# Tuning a minibinder against a thioredoxin family protein

The target is a thioredoxin family protein from *Actinotalea fermentans*, possibly one domain of it. The site of interest spans several loops and the neighbouring helices and strand, mixing hydrophobic, polar and charged side chains.

Target sequence: MGSDGRVVLYVRAGCHLCATGREVVAGVTEELGVPFNEVDIDVSPSTRSLFGELVPAVTVDGVLVDHWRIDPMRLRRALAGSA

The starting minibinder, 76 residues long: SNDLANMTPEEIEEMYDQIERAIDKYARRLHNGEVDPGKPEELSYEQIMNGIEKLRRVHPEKGDELERKLRRKLAQ

A model of the two together, with the target as the first chain:
């Protein structure tokens, strides 16, 4: 768990869906000027949730925002705060 | 919403494999007493079912198969 930012992207090596998810998360966070941390679930088994089982998954402040096909609008909304 | 409408066969197989792995892990943790029924277990079960429902939208038979597997594993 990094202390650098609110956004965490969970991935696994060899995950075909993960490359696209990384592109979405990187694009949104770069646009908004915030960092994100990437966690490889096979190396860092410290998460207690299913986030690491159904990858790619993105959380904001520890709350699951989306998984598999990550919607950039949902991520933007989560970073702007819950409505 | 999660737009899963255009999943390829390879992506569907990956989704299936991920859910299967999650079921096995969840069942093992439950049987080992590692799950808190008030919080972590309910969240984990819900996420597995959410994944199954998403897979069922694009491949109903695989979704039904995984739900049956989940039920069998929990009965053990």

All structures here, and all verdicts on whether a mutation improves, reduces or maintains binding, come from computation rather than measurement. Each mutant is made from, and compared with, the best design so far, called the template. Mutations are always in the binder, and target residues are identified as such.

## Gln18 to Ala, Ile19 to His and Arg21 to Gln

In the binder's first helix, Gln18 rests against target Leu54 and Val55 and hydrogen-bonds to the target's Val55 backbone and Trp68. Ile19 touches the same tryptophan, and Arg21 lies near the like-charged target Arg12. What happens when they become Ala, His and Gln?

The mutations are predicted to weaken binding greatly, and the template stays. No reliable binding arrangement emerges. Losing the contacts around target Trp68 may outweigh any relief of repulsion, though the three effects cannot be separated.

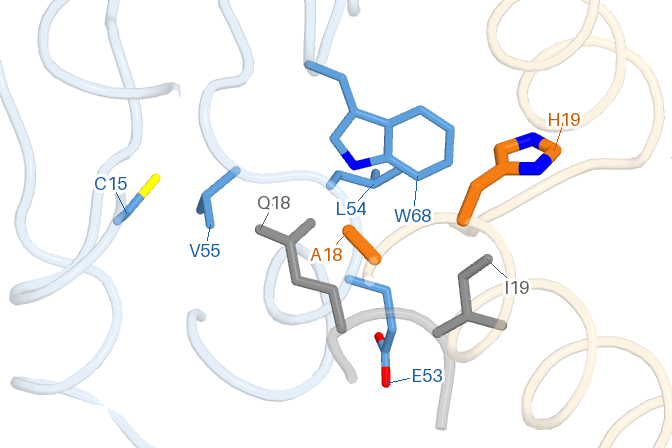
Gln18 to Ala and Ile19 to His, with old side chains gray, new ones orange, and target residues including Leu54, Val55 and Trp68 blue. These views use one predicted model apiece and draw its polar contacts as dashes; the text goes by what most predictions agree on, which may be fewer bonds.

## Glu11 to Arg and Ser44 to Val

Glu11, in the first helix, touches target Leu17 and forms a salt bridge with target Arg69. The loop residue Ser44 meets target Leu50. How do Arg and Val fare in their places?

The modelled interaction gets much weaker, so neither is kept. The mutant cannot be placed with confidence. A likely contributor is the charge reversal, which would set two arginines against each other.

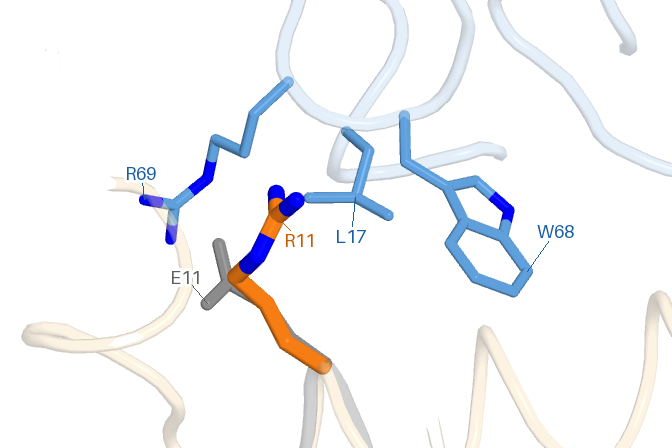
Glu11 to Arg, laid onto the template's pose, with target Leu17, Trp68 and Arg69.

## Glu10 to Leu, Ile48 to Ala and Gly51 to Lys

Glu10 hydrogen-bonds to target His16. In the second helix, Ile48 leans on target Leu50, while Gly51 grazes target Leu54 and Trp68. What follows from changing them to Leu, Ala and Lys?

This set is predicted to be very harmful and is dropped. Without a dependable structure the cause is uncertain, but lysine may crowd a spot where glycine needs little room.

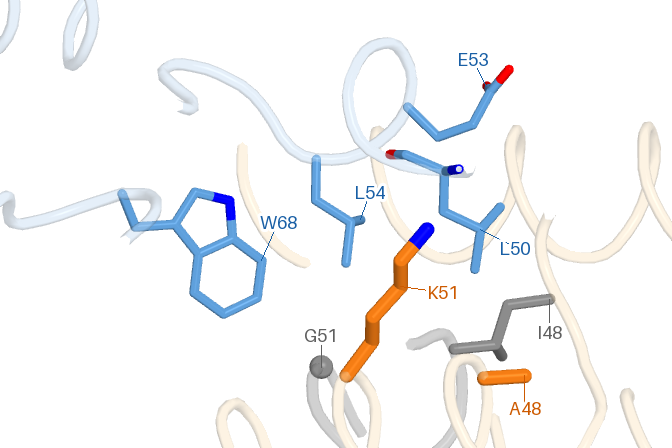
Gly51 to Lys and Ile48 to Ala, laid onto the template's pose, with target Leu50, Leu54 and Trp68.

## Met15 to Gln and Gln18 to Leu

Met15, in the first helix, lies against target Trp68, and Gln18 hydrogen-bonds to that residue and the target's Val55 backbone. Can the hydrophobic and polar roles trade places, with Gln at 15 and Leu at 18?

The swap is predicted to weaken binding severely, leaving the template unchanged. The complex has no trustworthy pose. Leucine's side chain cannot hydrogen-bond, and glutamine may cover an aromatic ring less well than methionine, so either could be responsible.

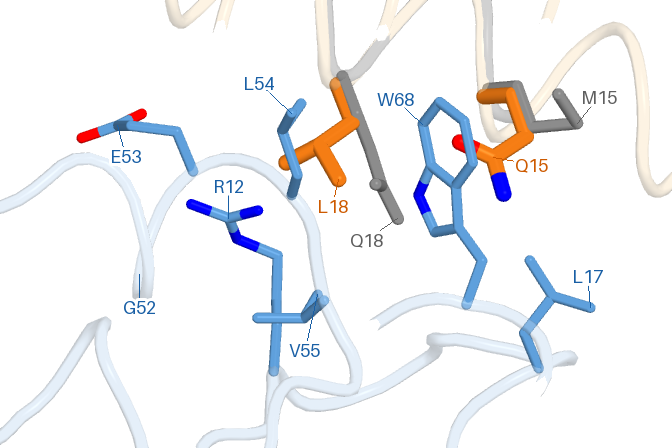
Gln18 to Leu and Met15 to Gln, laid onto the template's pose, with target residues including Leu17, Val55 and Trp68.

## Ser44 to Tyr, Tyr45 to Leu and Ile48 to Val

Ser44 and Ile48 both touch target Leu50, while Tyr45, at the start of the second helix, has no lasting target contact. What do Tyr44, Leu45 and Val48 do together?

The modelled interaction gets stronger, and this mutant becomes the template. The binder shifts, with Tyr44 against target Leu54 and Val48 just brushing target Trp68. Glu11 gains contact with target His16 and a hydrogen bond to target Thr20, and Glu14 reaches target Leu17. Some contacts go, including Glu10's hydrogen bond to target His16. The new seating may explain the gain, but no single mutation can claim it.

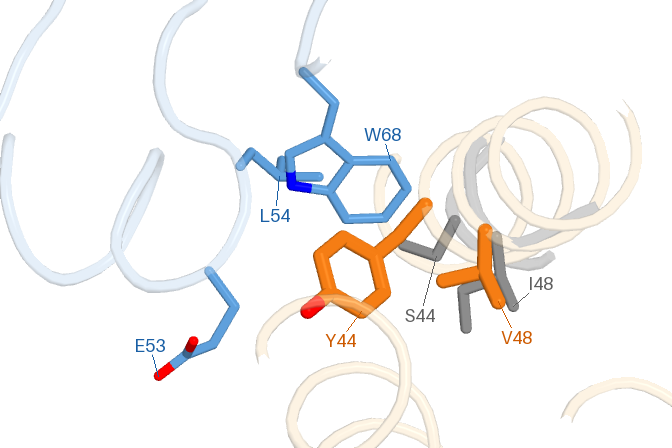
Ser44 to Tyr and Ile48 to Val, with the old binder laid onto the new pose, beside target Glu53, Leu54 and Trp68.

## Gln47 to Glu

Gln47, in the second helix, now touches target Leu64 and His67 and hydrogen-bonds to the histidine. Does it matter if this amide becomes the similarly sized acid, Glu?

The mutation is predicted to be harmless but no improvement, and is not adopted. Glu47 keeps the histidine bond and leaves the leucine. Met15 gains contact with target Arg69, while Tyr44 loses target Leu54, so the small changes may balance.

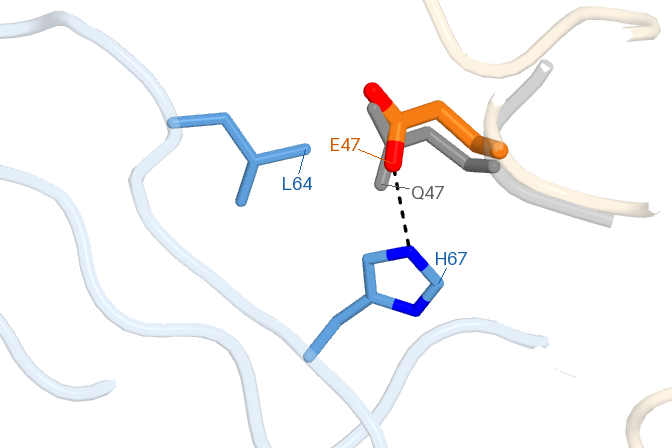
Gln47 to Glu, with target Leu64 and His67.

## Leu4 to Asn, Glu10 to Ala and Glu11 to Asp

Leu4, in the opening loop, rests on target Arg69, and Glu10 on target His16. Glu11 engages the target's His16, Leu17, Thr20 and Arg69. How do Asn, Ala and Asp compare?

They are predicted to weaken binding and are set aside. Asn4 scarcely reaches the arginine, Ala10 has no stable contact, and Asp11 retains only target Leu17. Aspartate keeps the charge but may be too short for glutamate's polar partners, though the other losses could also contribute.

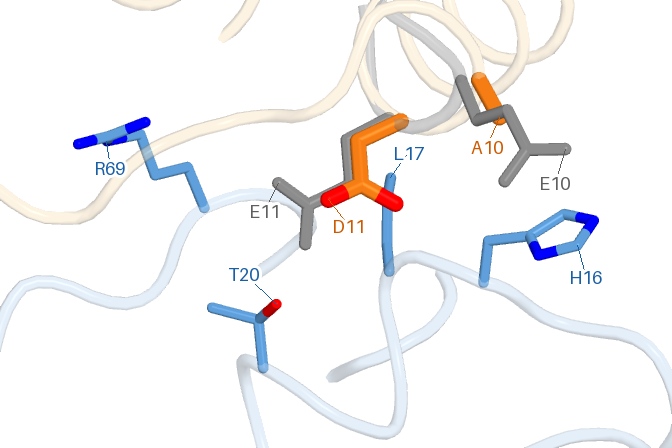
Glu11 to Asp and Glu10 to Ala, with target His16, Leu17, Thr20 and Arg69.

## Glu11 to Val

Glu11 combines packing against target His16 and Leu17 with a hydrogen bond to target Thr20 and a salt bridge to target Arg69. What if it alone becomes a hydrophobic Val?

The modelled interaction gets far weaker, so Glu11 stays. No convincing complex forms in the prediction. Short, branched valine can make neither polar bond, which suggests that this position needs glutamate's reach and polar tip.

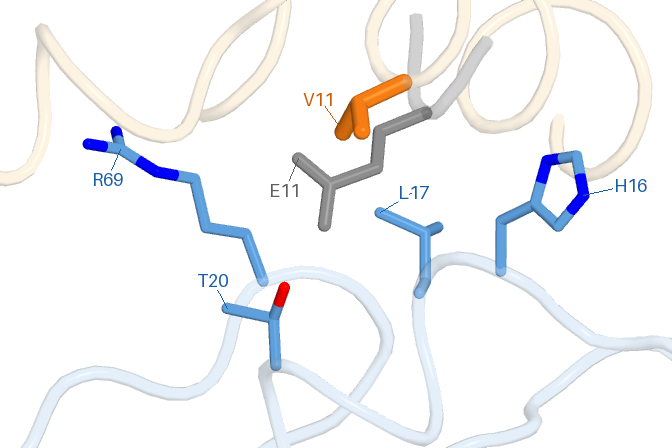
Glu11 to Val, with target His16, Leu17, Thr20 and Arg69.

## Asn50 to Asp

Asn50, in the second helix, makes no consistent contact with the target. Does giving it a negative charge, as Asp, change anything?

This mutation is predicted to strengthen binding and joins the template. Asp50 forms a salt bridge with target Arg74, although it also approaches the like-charged target Asp66. The attraction probably outweighs the repulsion, and may offset the positive charge of binder Lys54, now also near that arginine.

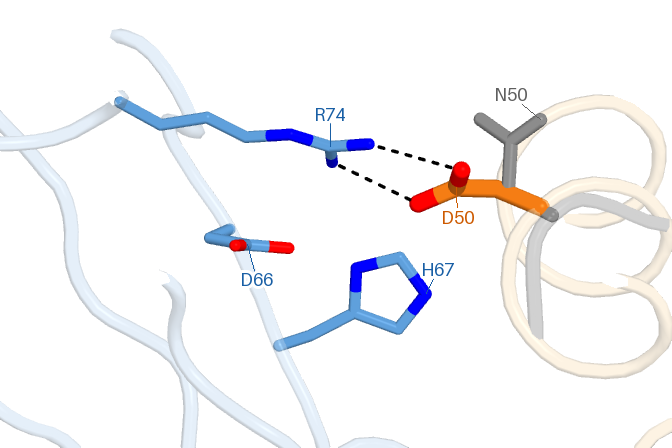
Asn50 to Asp, with target Asp66, His67 and Arg74.

## Glu14 to Ser

From the first helix, Glu14 lies against target Cys15, His16 and Leu17, hydrogen-bonding to the backbone of the latter two. Can a smaller polar residue, Ser, do this job?

The change is predicted to be harmful and is not retained. Ser14 still touches target His16 and Leu17 but loses the backbone bonds, and Gln18 loses its bond to target Trp68. Glutamate probably suits the exposed backbone NH groups at the start of this target helix, which serine may be too short to reach.

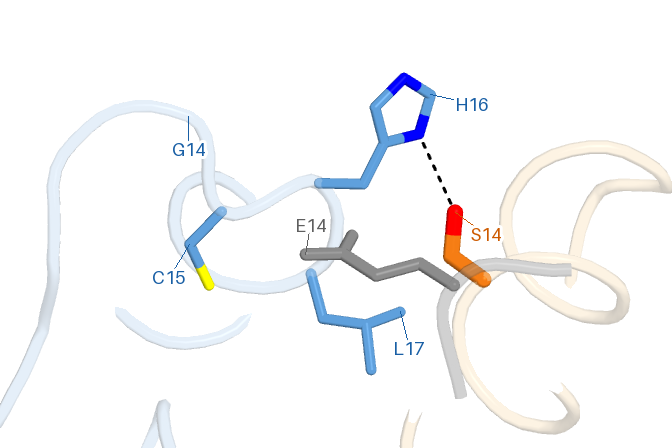
Glu14 to Ser, with target Gly14, Cys15, His16 and Leu17.

## Tyr44 to Ala and Lys54 to Tyr

Tyr44 now only skims target Gly52. Lys54, in the second helix, forms a salt bridge with target Asp66, bonds to the backbone of target His67 and Arg69, and sits near target Arg74. What comes of substituting Ala and Tyr?

Predicted binding is about the same, and the template stands. Ala44 makes no regular contact, while Tyr54 lies against target Arg69 and hydrogen-bonds to it. Leu4 loses that arginine, but Lys25 gains a salt bridge to target Glu53. The new interactions may compensate for the old.

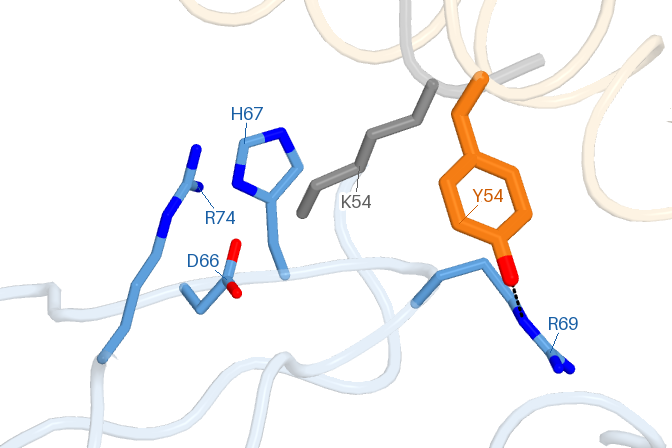
Lys54 to Tyr, with target Asp66, His67, Arg69 and Arg74.

## Met7 to Val

Met7, in the opening loop, lies against target Arg69. Is Val, another hydrophobic residue, interchangeable with it?

Valine is predicted to weaken binding sharply, so Met7 remains. Val7 still touches the arginine, but binder Asp3 loses its backbone hydrogen bond to it, and Met15 loses target Trp68. Long, flexible methionine may help seat this whole region, although these contacts hardly explain so large an effect.

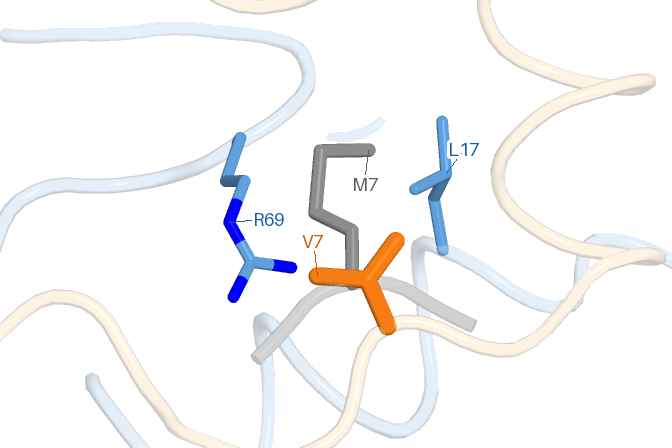
Met7 to Val, with target Leu17 and Arg69.

## Glu11 to Val and Leu43 to Val

Glu11 still engages target His16, Leu17, Thr20 and Arg69, while the loop residue Leu43 makes glancing contact with target Leu64. How does the present template respond to Val at both positions?

The pair is predicted to be very harmful and is discarded. The binder's placement becomes uncertain. Since Glu11 to Val behaves this way alone in an earlier template, it is the likely cause.

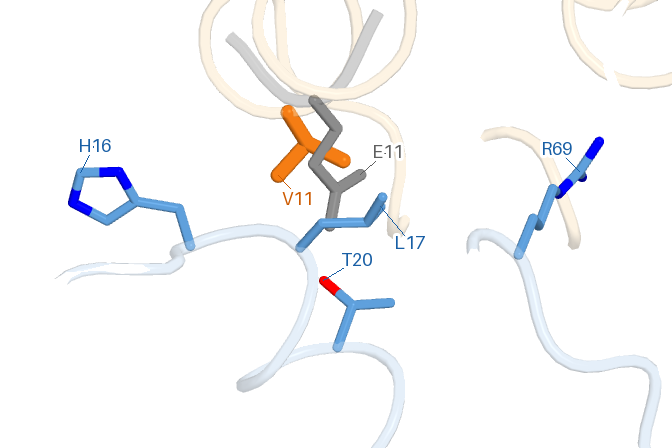
Glu11 to Val, beside target His16, Leu17, Thr20 and Arg69.

## Leu43 to Phe

Leu43 sits at the limit of contact with target Leu64. What does the larger, aromatic Phe do here?

The modelled interaction is essentially unchanged, and the template keeps Leu43. Phe43 does settle against target Leu64, which suggests that closer packing at this spot adds little.

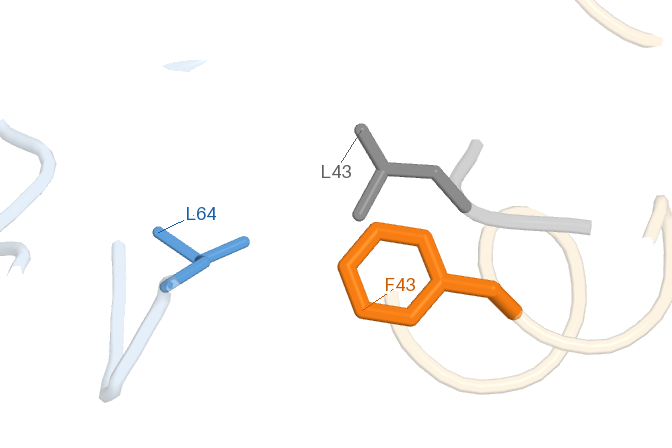
Leu43 to Phe, with target Leu64.

## Met7 to Val, Ala22 to Tyr and Lys25 to Asn

Met7 touches target Arg69. Along the first helix, Ala22 meets target Trp68, and Lys25 hydrogen-bonds to the backbone of target Ser49. What is the combined effect of Val, Tyr and Asn?

The modelled interaction gets much weaker, and none is carried forward. Tyr22 spreads over target Glu53, Leu54 and Trp68, but Asn25 has no steady partner, and Asp3 and Leu4 lose their contacts with target Arg69. Met7 to Val could account for the drop, given its effect alone, so the other two remain hard to judge.

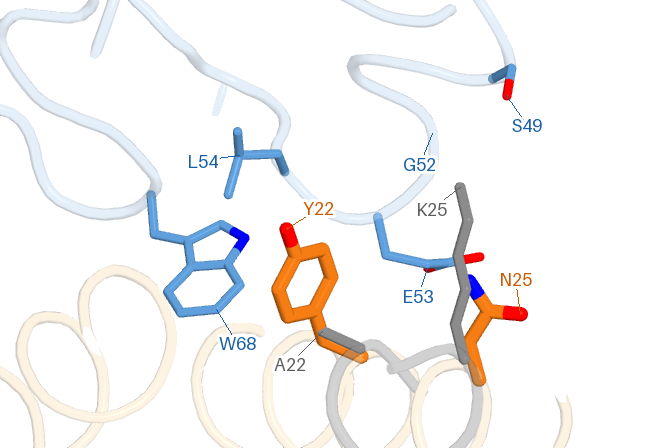
Ala22 to Tyr and Lys25 to Asn, with target residues including Ser49, Glu53, Leu54 and Trp68.

## Glu42 to Pro

Glu42, in the loop before the second helix, has no persistent target contact. What happens with a rigid Pro in its place?

Proline is predicted to be helpful, giving a new template. Pro42 nestles against target Leu50, Phe51 and Leu54, while Gln18 loses its packing against target Val55. The nonpolar ring probably suits this hydrophobic patch better than a carboxylate, and may also steady the loop.

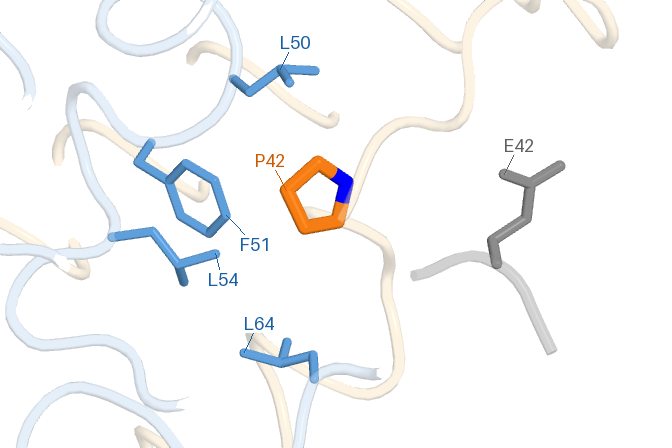
Glu42 to Pro, with the old binder laid onto the new pose, beside target Leu50, Phe51, Leu54 and Leu64.

## Tyr44 to Ser and Gln47 to Asn

Tyr44 now lacks a stable target partner. Gln47 touches target Leu64 and His67, and its backbone hydrogen-bonds to the histidine. What results from shrinking them to Ser and Asn?

Together they are predicted to strengthen binding, and both are kept. Ser44 also lacks a stable partner, Asn47 preserves the histidine contacts but leaves the leucine, and Gln18 regains its packing against target Val55. These changes do not clearly explain the gain.

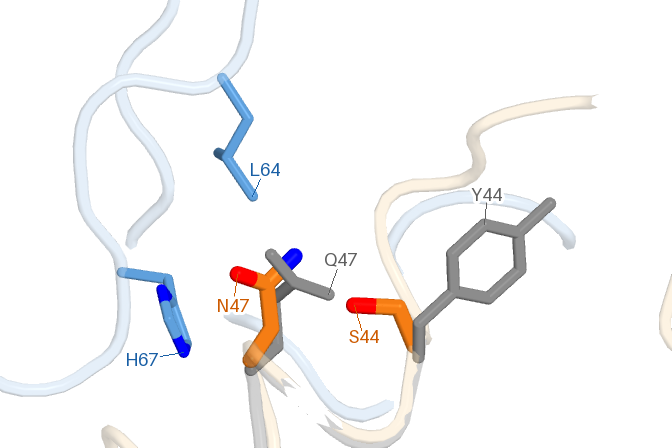
Gln47 to Asn and Tyr44 to Ser, with target Leu64 and His67.

## The resulting design

The best design overall has this sequence: SNDLANMTPEEIEEMYDQIERAIDKYARRLHNGEVDPGKPEPLSLENVMDGIEKLRRVHPEKGDELERKLRRKLAQ

It carries Glu42 to Pro, Tyr45 to Leu, Gln47 to Asn, Ile48 to Val and Asn50 to Asp, with position 44 back at serine. It is predicted to bind far more strongly than the starting design, with a confidently modelled interface.

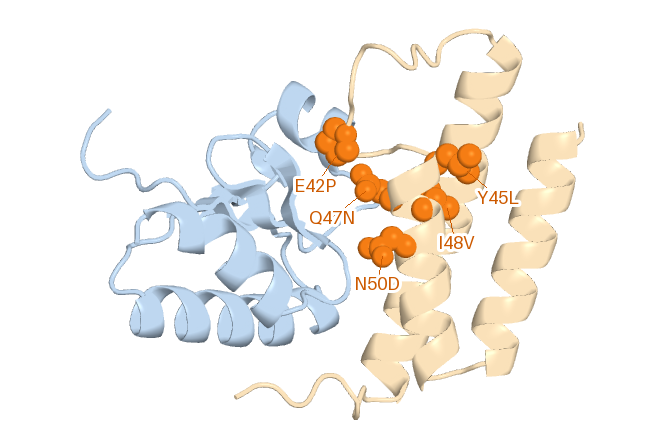
The whole final complex, with the target pale blue, the binder pale orange, and side chains that differ from the start as orange spheres.

## What this target wants from a binder

The predictions favor long polar side chains on the first helix: Glu11 reaching target Thr20, Glu14 bonding to the backbone of target His16 and Leu17, and Gln18 bonding to target Trp68 and the backbone of target Leu54 and Val55. Single mutations support both glutamates, whereas the case for Gln18 rests on combined ones. Binder Met15, Ile19 and Ala22 give the tryptophan a hydrophobic surround, and Met7 is strongly preferred over valine beside target Arg69.

Further along, they favor proline at 42 against the hydrophobic target Leu50 and Phe51, and aspartate at 50 opposite target Arg74. Positions 43, 44, 47 and 54 appear more tolerant, with Ser44 and Asn47 preferred as a pair.

The changes to avoid, by these predictions, are shortening Glu11 or Glu14, removing or reversing the charge at 11, stripping Gln18 of its amide, and putting valine at 7. Added bulk, as with Phe43, can create a contact without improving predicted binding.